User: The target is a DUF1806 family protein from Alicyclobacillus.

Target sequence: MGPIQRVLADEKLQSFVGQEVYLHLETTNGAYAGNNPSGGMAVCAYIRNVKVKFSRASITGLGPYRAGMKMDGGWIYAEGLTDWEETPDGKLLFAGYDNEGRLAVSLEISKTPFRV

Starting antibody, numbered sequentially along each chain: VH: QVQLQESGPGLVKPSETLSLTCTVSGGSVSEHFVFWGWIRQPPGKGLEWIGSITNSGRTNYNPSLKSRVTISVDTSKNQFSLKMNSMTAADTAVYYCARNGNGRRGGRLLRGGNLFAYWGQGTLVTVSS VL: QSALTQPPSVSGAPGQRVAISCTGSSANSLGGKNVHWYQQLPRTAPKLLIYGNSNRPSGVPDRFSGSQSGTSASLVITGLQPEDEADYFCQSRGNNRFTKVFGTGTKVTVL

This is the structural model for those sequences.
């Protein structure tokens, strides 16, 4: 993982537009939640290995970044993104890390199914 | 449960290159957002982080060691490796491989952060003539 | 990257309280950083004991507690038990979120 380069990441995300792809989108405010100092409830939401097709997509912001992906009839958004990479097998990965390296959000896009 | 096991020679001659391998079982080095690390401990002394690698080959190194360290990953063998050049007697230590606390369990993100949640047993490497 | 500073040793009798400090240097301050703690029993690998300053993983007894105050962190063991005799290490990030710095280690002796 390295810092998002917005223009390059935008170009790479747009290369998935118009074709069927698989998506992971996962968020949480705590994996080791328990005695959170703020007293907040541990929450999460996740979508795993869903087949989707985007008509439009973009990376916006100044850091943390937002990914927006237009579906037929709706949008998928992932915010808080700080880091990204491409894997050798062509998957596109985005992560939101805080200053302690804690993973709070992940967005993964692939032309082939993920292992679930 | 994820399990890690170090392997490699226990004896290295001065000026030669150390080569160690960590074999992962009960989990995958292909798992995204996970950092796989190497840490060492000289006998009777403290822990020193050497470096870490992701499934895609992206590395972070201890700045004091990075000139002579290379970490690599082999996803087909479910392994990651350490090479350390120009070994000296000061490099005699127990070498551990480890996995950070980030990742997934049952579809949830794990926010362990910049810590090591899983450790190998360690392997002693002695640098001696 | 200087190691975090810990006392070389502390000791106590069974049932007593011991505290282990962890402090940064000018080059590697702890201000605004989370501190993690590891227990290393003799001839074993380190085990995560406390994370994020004060959180206990499942299976860690509540006699272990951690805190962070300004530029210093502390691990406290109350009700000291013979099995607590081990080395204890603190750990933080370095200058960025992916680097790691360990403490010098503290040997706890149970008298």
């Amino acid at each position: 993982m390295g810092p998002i380069q917005r223009v390059l990441a935008d170009e790479k995300l747009q290369s998935f537009v118009g074709q069927e792809v698989y998506l992971h989108l996962e968020t949480t405010n705590g994996a080791y939640a328990g005695n959170n100092p703020s007293g907040g409830m541990a929450v999460c939401a996740y979508i795993r290995n869903v087949k989707v097709k985007f008509s439009r997509a973009s990376i916006t912001g100044l850091g943390p970044y937002r990914a927006g992906m237009k579906m037929d009839g709706g949008w998928i958004y992932a915010e808080g993104l700080t880091d990204w990479e491409e894997t050798p097998d062509g998957k596109l990965l985005f992560a939101g890390y805080d200053n302690e390296g804690r993973l709070a959000v992940s967005l993964e896009i692939s032309k082939t199914p993920f292992r679930v | 449960q994820v399990q890690l096991q170090e392997s490699g020679p226990g004896l290295v001659k001065p000026s030669e290159t150390l080569s160690l391998t960590c074999t992962v079982s009960g989990g995958s080095v292909s798992e995204h957002f996970v950092f796989w690390g190497w840490i060492r401990q000289p006998p009777g002394k403290g822990l020193e982080w050497i470096g870490s690698i992701t499934n895609s080959g992206r590395t972070n190194y201890n700045p004091s060691l990075k000139s002579r360290v290379t970490i690599s990953v082999d996803t087909s063998k479910n392994q990651f490796s350490l090479k350390m050049n120009s070994m000296t007697a000061a490099d005699t230590a127990v070498y551990y491989c480890a996995r950070n606390g980030n990742g997934r369990r049952g579809g949830r993100l794990l926010r362990g952060g910049n810590l090591f949640a899983y450790w190998g047993q360690g392997t002693l490497v002695t640098v001696s003539s | 990257q200087s190691a975090l500073t810990q006392p070389p040793s502390v000791s106590g009798a069974p049932g007593q309280r011991v505290a282990i400090s962890c402090t940064g240097s000018s080059a590697n301050s702890l201000g605004g950083k989370n501190v993690h703690w590891y227990q290393q029993l003799p001839r074993t690998a380190p085990k995560l004991l406390i994370y994020g300053n004060s959180n206990r993983p499942s299976g860690v007894p509540d006699r272990f507690s951690g805190s962070q105050s300004g530029t210093s962190a502390s691990l406290v063991i109350t009700g000291l038990q013979p099995e607590d005799e081990a080395d204890y290490f603190c750990q933080s990030r370095g200058n960025n979120r992916f680097t790691k710095v360990f403490g010098t280690g503290t040997k706890v002796t149970v008298l």

Advisor: All structures and binding effects here are computed estimates, untested by experiment.

User: Heavy Phe33 rests against target Met1, Ala95, Leu103, Ser106 and Glu108. Heavy Phe35 and light Arg97 meet target Tyr97, the arginine also reaching Asn99 and Gly101. Will heavy Phe33→Asn, heavy Phe35→Leu and light Arg97→Trp let the binder engage more strongly?

Advisor: No, far less strongly, by prediction. The mutant has no reliable pose. Losing aromatic packing may hurt, but no swap can be singled out.

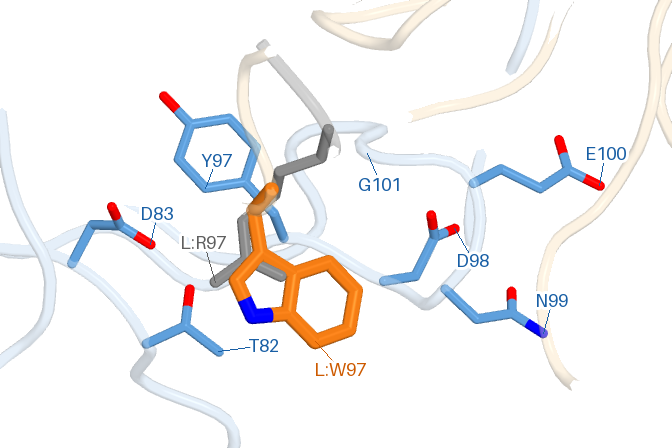
Light Arg97→Trp near target Tyr97, Asn99 and Gly101, with old side chains gray, new ones orange and target residues blue. Only one of the repeated predictions is pictured each time, with dashes for its possible hydrogen bonds; the text counts only contacts that most of the models share.

User: Light Tyr51, in the framework, touches target Tyr32 and hydrogen-bonds to its backbone. Tyr51→Phe: keep or toss?

Advisor: Keep; predicted binding improves, making this the parent. Phe51 has no lasting target contact, so the hydroxyl seems dispensable, though the contacts don't explain the gain.

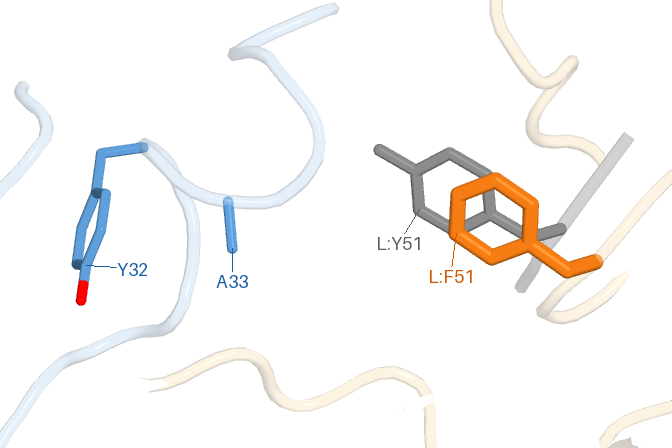
Light Tyr51→Phe beside target Tyr32 and Ala33.

User: Heavy Asn60 makes no stable contact. Light Lys33 grazes target Glu100, which light Asn34 touches and binds through its backbone. Heavy Asn60→Tyr, light Lys33→Trp and light Asn34→Thr: good idea or bad?

Advisor: Good idea; predicted affinity rises, and all three carry forward. Tyr60 brushes target Asp83, Trp33 lies against target Asn99 and Glu100, and Thr34 adds hydrogen bonding to Glu100. A closer grip on that loop may outweigh losses elsewhere, including heavy Arg111's salt bridge to target Asp98.

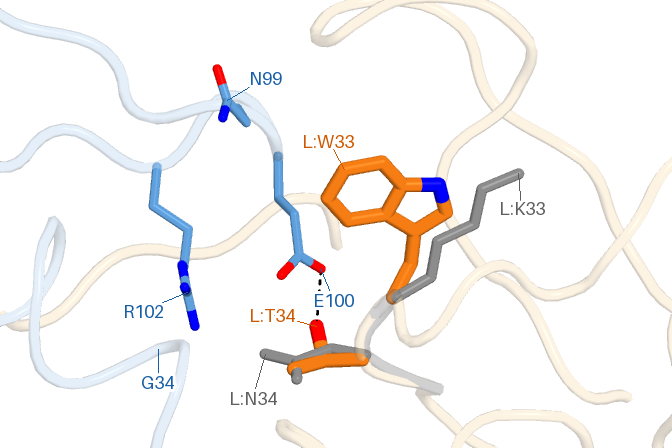
Light Asn34→Thr and Lys33→Trp near target Asn99 and Glu100, with the old binder overlaid on the new pose.

User: Heavy Phe33 covers its largely nonpolar patch, heavy Gly103 skims target Leu103, and heavy Arg104 pairs with target Glu26 and Glu108. With Phe33→Asp, Gly103→Trp and Arg104→Leu, should we expect improvement?

Advisor: No, expect a steep decline, with no dependable pose. A carboxylate near target Glu108, added bulk and lost salt bridges are all plausible causes.

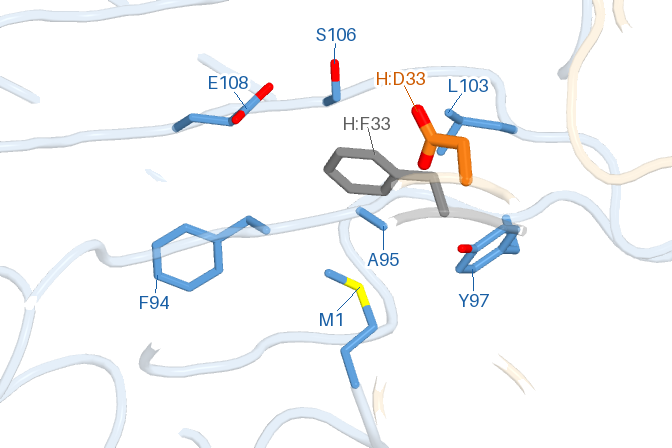
Heavy Phe33→Asp, overlaid on the parent's pose, near target Ala95, Leu103 and Glu108.

User: Heavy Phe35 leans on target Tyr97. Identify the impact of Phe35→Trp on binding strength.

Advisor: Predicted strength decreases. Trp35 still meets Tyr97, but light Arg97 loses its hydrogen bond to target Asp98's backbone, and heavy Leu109 leaves target Glu26. The larger ring may displace its neighbors.

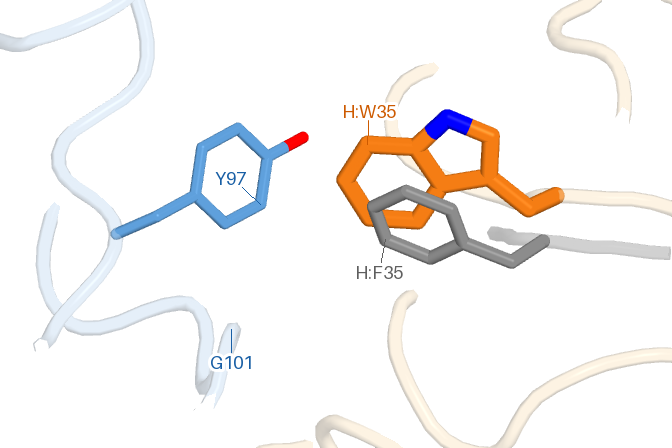
Heavy Phe35→Trp beside target Tyr97 and Gly101.

User: Heavy Arg111 grazes target Ala42 and Arg102, heavy Gly113 grazes that same arginine, and light Phe98 sits against target Tyr97 and Gly101. Will heavy Arg111→Glu, heavy Gly113→Asn and light Phe98→Ser strengthen engagement?

Advisor: No, it is predicted to be much weaker, without a trustworthy pose. Removing the ring from Tyr97 could contribute, as could the charge reversal.

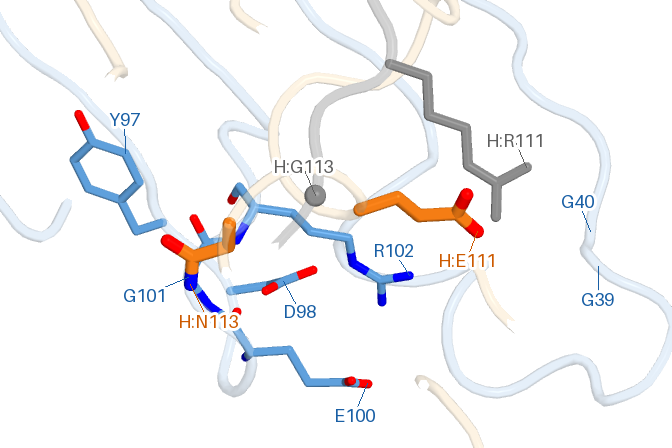
Heavy Arg111→Glu and Gly113→Asn, overlaid on the parent's pose, near target Asp98 and Arg102.

User: Heavy Arg111 and Gly113 still make only those glancing contacts, and heavy Leu115 has none that persists. Arg111→Met, Gly113→Asp and Leu115→Val: keep or toss?

Advisor: Keep; modeled binding improves, and this becomes the parent. The pose shifts, settling Met111 against target Glu26, Thr28, Val43, Leu103, Ala104 and Val105, while heavy Gly112 bonds backbone to backbone with Leu103. Asp113 only brushes target Arg102, and Val115 stays clear. A flexible, nonpolar chain plausibly suits this mostly uncharged strand surface, though methionine's share isn't isolated.

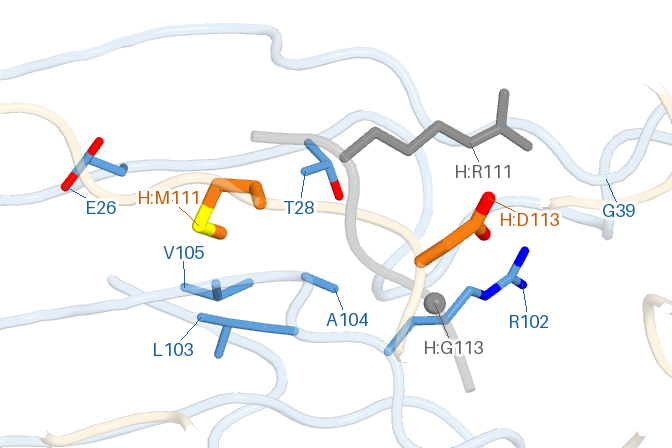
Heavy Arg111→Met and Gly113→Asp near target Thr28, Arg102, Leu103 and Val105.

User: Heavy Asn100 has no stable contact, and heavy Asp113 skims target Arg102. Light Arg97 hydrogen-bonds to the backbones of target Tyr97, Asp98 and Gly101 and lies along Asn99 to Gly101. Heavy Asn100→Asp, heavy Asp113→Gly and light Arg97→Pro: good idea or bad?

Advisor: Bad idea; predicted binding drops. The heavy positions' contacts hardly change. Pro97 keeps the Gly101 bond but loses those to Tyr97 and Asp98, a possible cause, since proline has no hydrogen-bond donor.

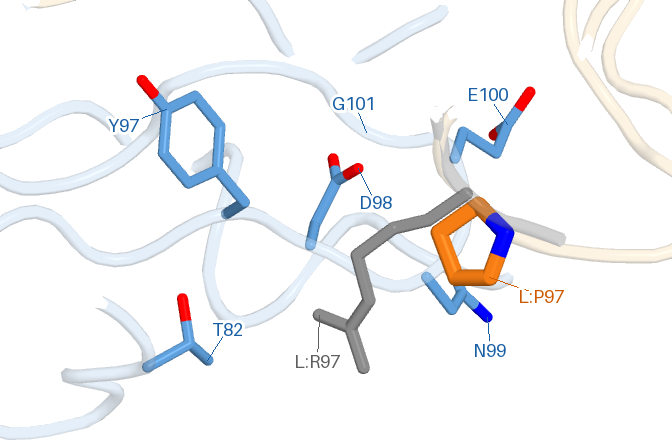
Light Arg97→Pro beside target Tyr97 through Gly101.

User: Light Gly52 just reaches target Ser38. If we introduce Gly52→Ser, should the binder improve?

Advisor: No, expect no meaningful change, so the parent stays. Ser52 brushes target Gly39, Gly40 and Arg102, apparently fitting without adding much.

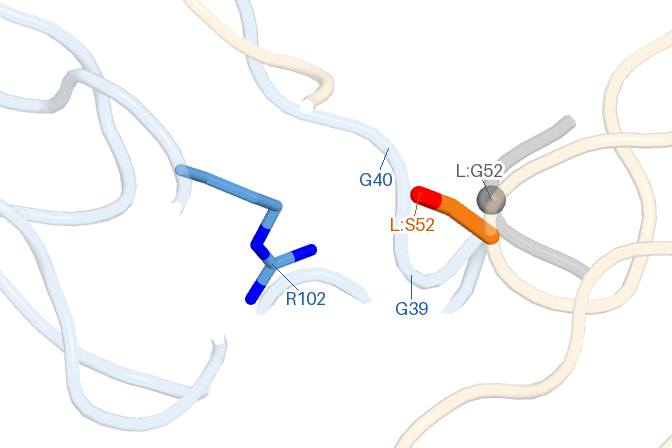
Light Gly52→Ser near target Gly39, Gly40 and Arg102.

User: Light Asn95 has no lasting contact, while heavy Asp113 grazes target Arg102 and light Arg97 holds the target's Tyr97 to Gly101 stretch. What is the impact of heavy Asp113→Gly, light Asn95→Ser and light Arg97→Pro?

Advisor: Computed binding strength decreases. Gly113 still grazes Arg102, and Ser95 stays clear. Pro97 touches target Asn99 and Glu100 but makes no hydrogen bonds. That again suggests the arginine matters, although both proline mutants also carry Gly113.

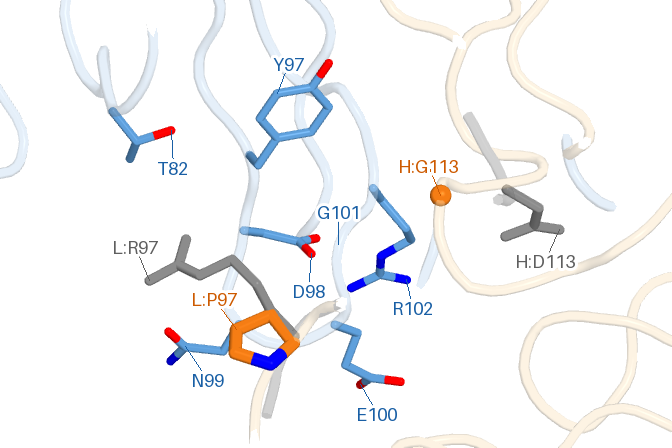
Light Arg97→Pro and heavy Asp113→Gly along target Tyr97 through Arg102.

User: Heavy Asn100, in CDR-H3, sits away from the target. Will Asn100→Asp alone give stronger engagement?

Advisor: No, weaker engagement is predicted. Asp100 also makes no contact, but the pose moves, with heavy His32 trading its hydrogen bond from target Glu85 to Glu108. The charge may disturb the loop indirectly, and could have contributed to the earlier decline that included this swap.

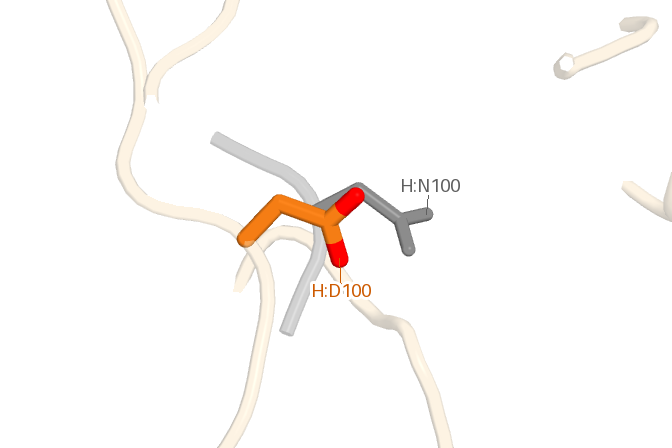
Heavy Asn100→Asp, with no target residue close enough to show.

User: Heavy Met111 nestles against the strands around target Val105, light Gly52 skims target Ser38, and light Arg97 grips the target's Tyr97 to Gly101 stretch. Heavy Met111→Tyr, light Gly52→His and light Arg97→Tyr: keep or toss?

Advisor: Toss; predicted binding worsens sharply, and no credible pose emerges. The rings may crowd these sites, but their effects can't be separated.

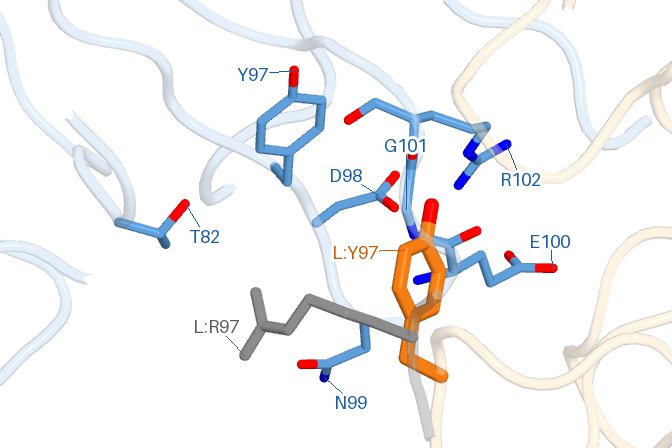
Light Arg97→Tyr, overlaid on the parent's pose, near target Tyr97 through Arg102.

User: Light Thr34 touches and hydrogen-bonds to target Glu100. Thr34→Tyr: good idea or bad?

Advisor: Bad idea; modeled binding drops greatly. Tyr34 keeps its backbone bond to Glu100 and gains a hydrogen bond to target Arg102, but loses threonine's other bond to Glu100. Light Arg97's backbone pairing with target Gly101 also goes, suggesting that the bulky ring upsets the fit around this loop.

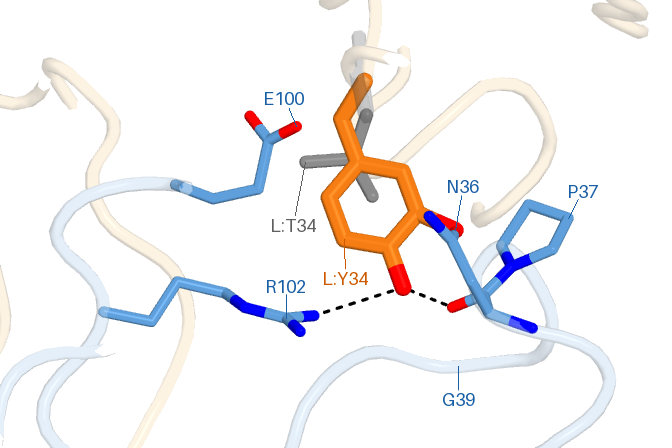
Light Thr34→Tyr near target Glu100 and Arg102.

User: Heavy Arg58 rests on target Pro3, heavy Arg105 has no stable contact, and heavy Asp113 grazes target Arg102. With Arg58→Val, Arg105→Glu and Asp113→Gly, should we expect improvement?

Advisor: Yes, improvement is expected, and all three are kept. Val58 brushes target Met1 and Gly2, Glu105 stays clear, and Gly113 skims target Gly101 to Leu103. These faint contacts don't explain the gain. Gly113's presence here does make light Pro97 the likelier suspect in the mutants that had both.

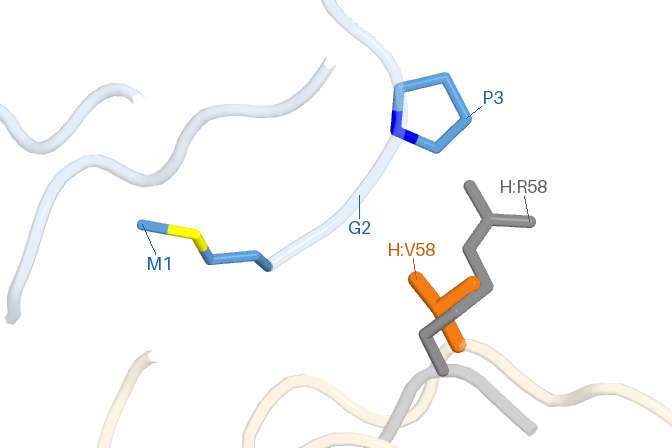
Heavy Arg58→Val near target Met1, Gly2 and Pro3.

User: Which design is best overall, and what does this target want?

Advisor: That last mutant, predicted to bind far better than the start: VH: QVQLQESGPGLVKPSETLSLTCTVSGGSVSEHFVFWGWIRQPPGKGLEWIGSITNSGVTYYNPSLKSRVTISVDTSKNQFSLKMNSMTAADTAVYYCARNGNGREGGRLLMGGNVFAYWGQGTLVTVSS VL: QSALTQPPSVSGAPGQRVAISCTGSSANSLGGWTVHWYQQLPRTAPKLLIFGNSNRPSGVPDRFSGSQSGTSASLVITGLQPEDEADYFCQSRGNNRFTKVFGTGTKVTVL

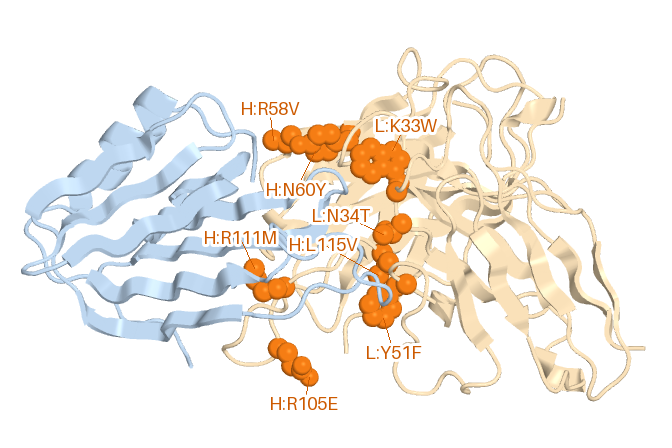
The final complex, with target pale blue, binder pale orange and side chains differing from the start as orange spheres.

The predictions favor nonpolar cover on the target's strands: heavy Phe33 over Ala95 and Leu103, and heavy Met111 against Val43 and Leu103 to Val105. Heavy Arg104 supplies a positive partner for target Glu108, and heavy Phe35 and light Phe98 flank target Tyr97.

Around target Asn99 to Gly101, they favor a broad ring at light 33, a small polar threonine at light 34 and hydrogen-bonding arginine at light 97. Several of these preferences rest on grouped swaps.

Single swaps give the clearest guidance: the predictions prefer phenylalanine to tyrosine at light 51, and disfavor tryptophan at heavy 35, aspartate at heavy 100 and especially tyrosine at light 34. More tentatively, avoid making heavy 33 small and polar or replacing light Arg97 with proline or an aromatic ring.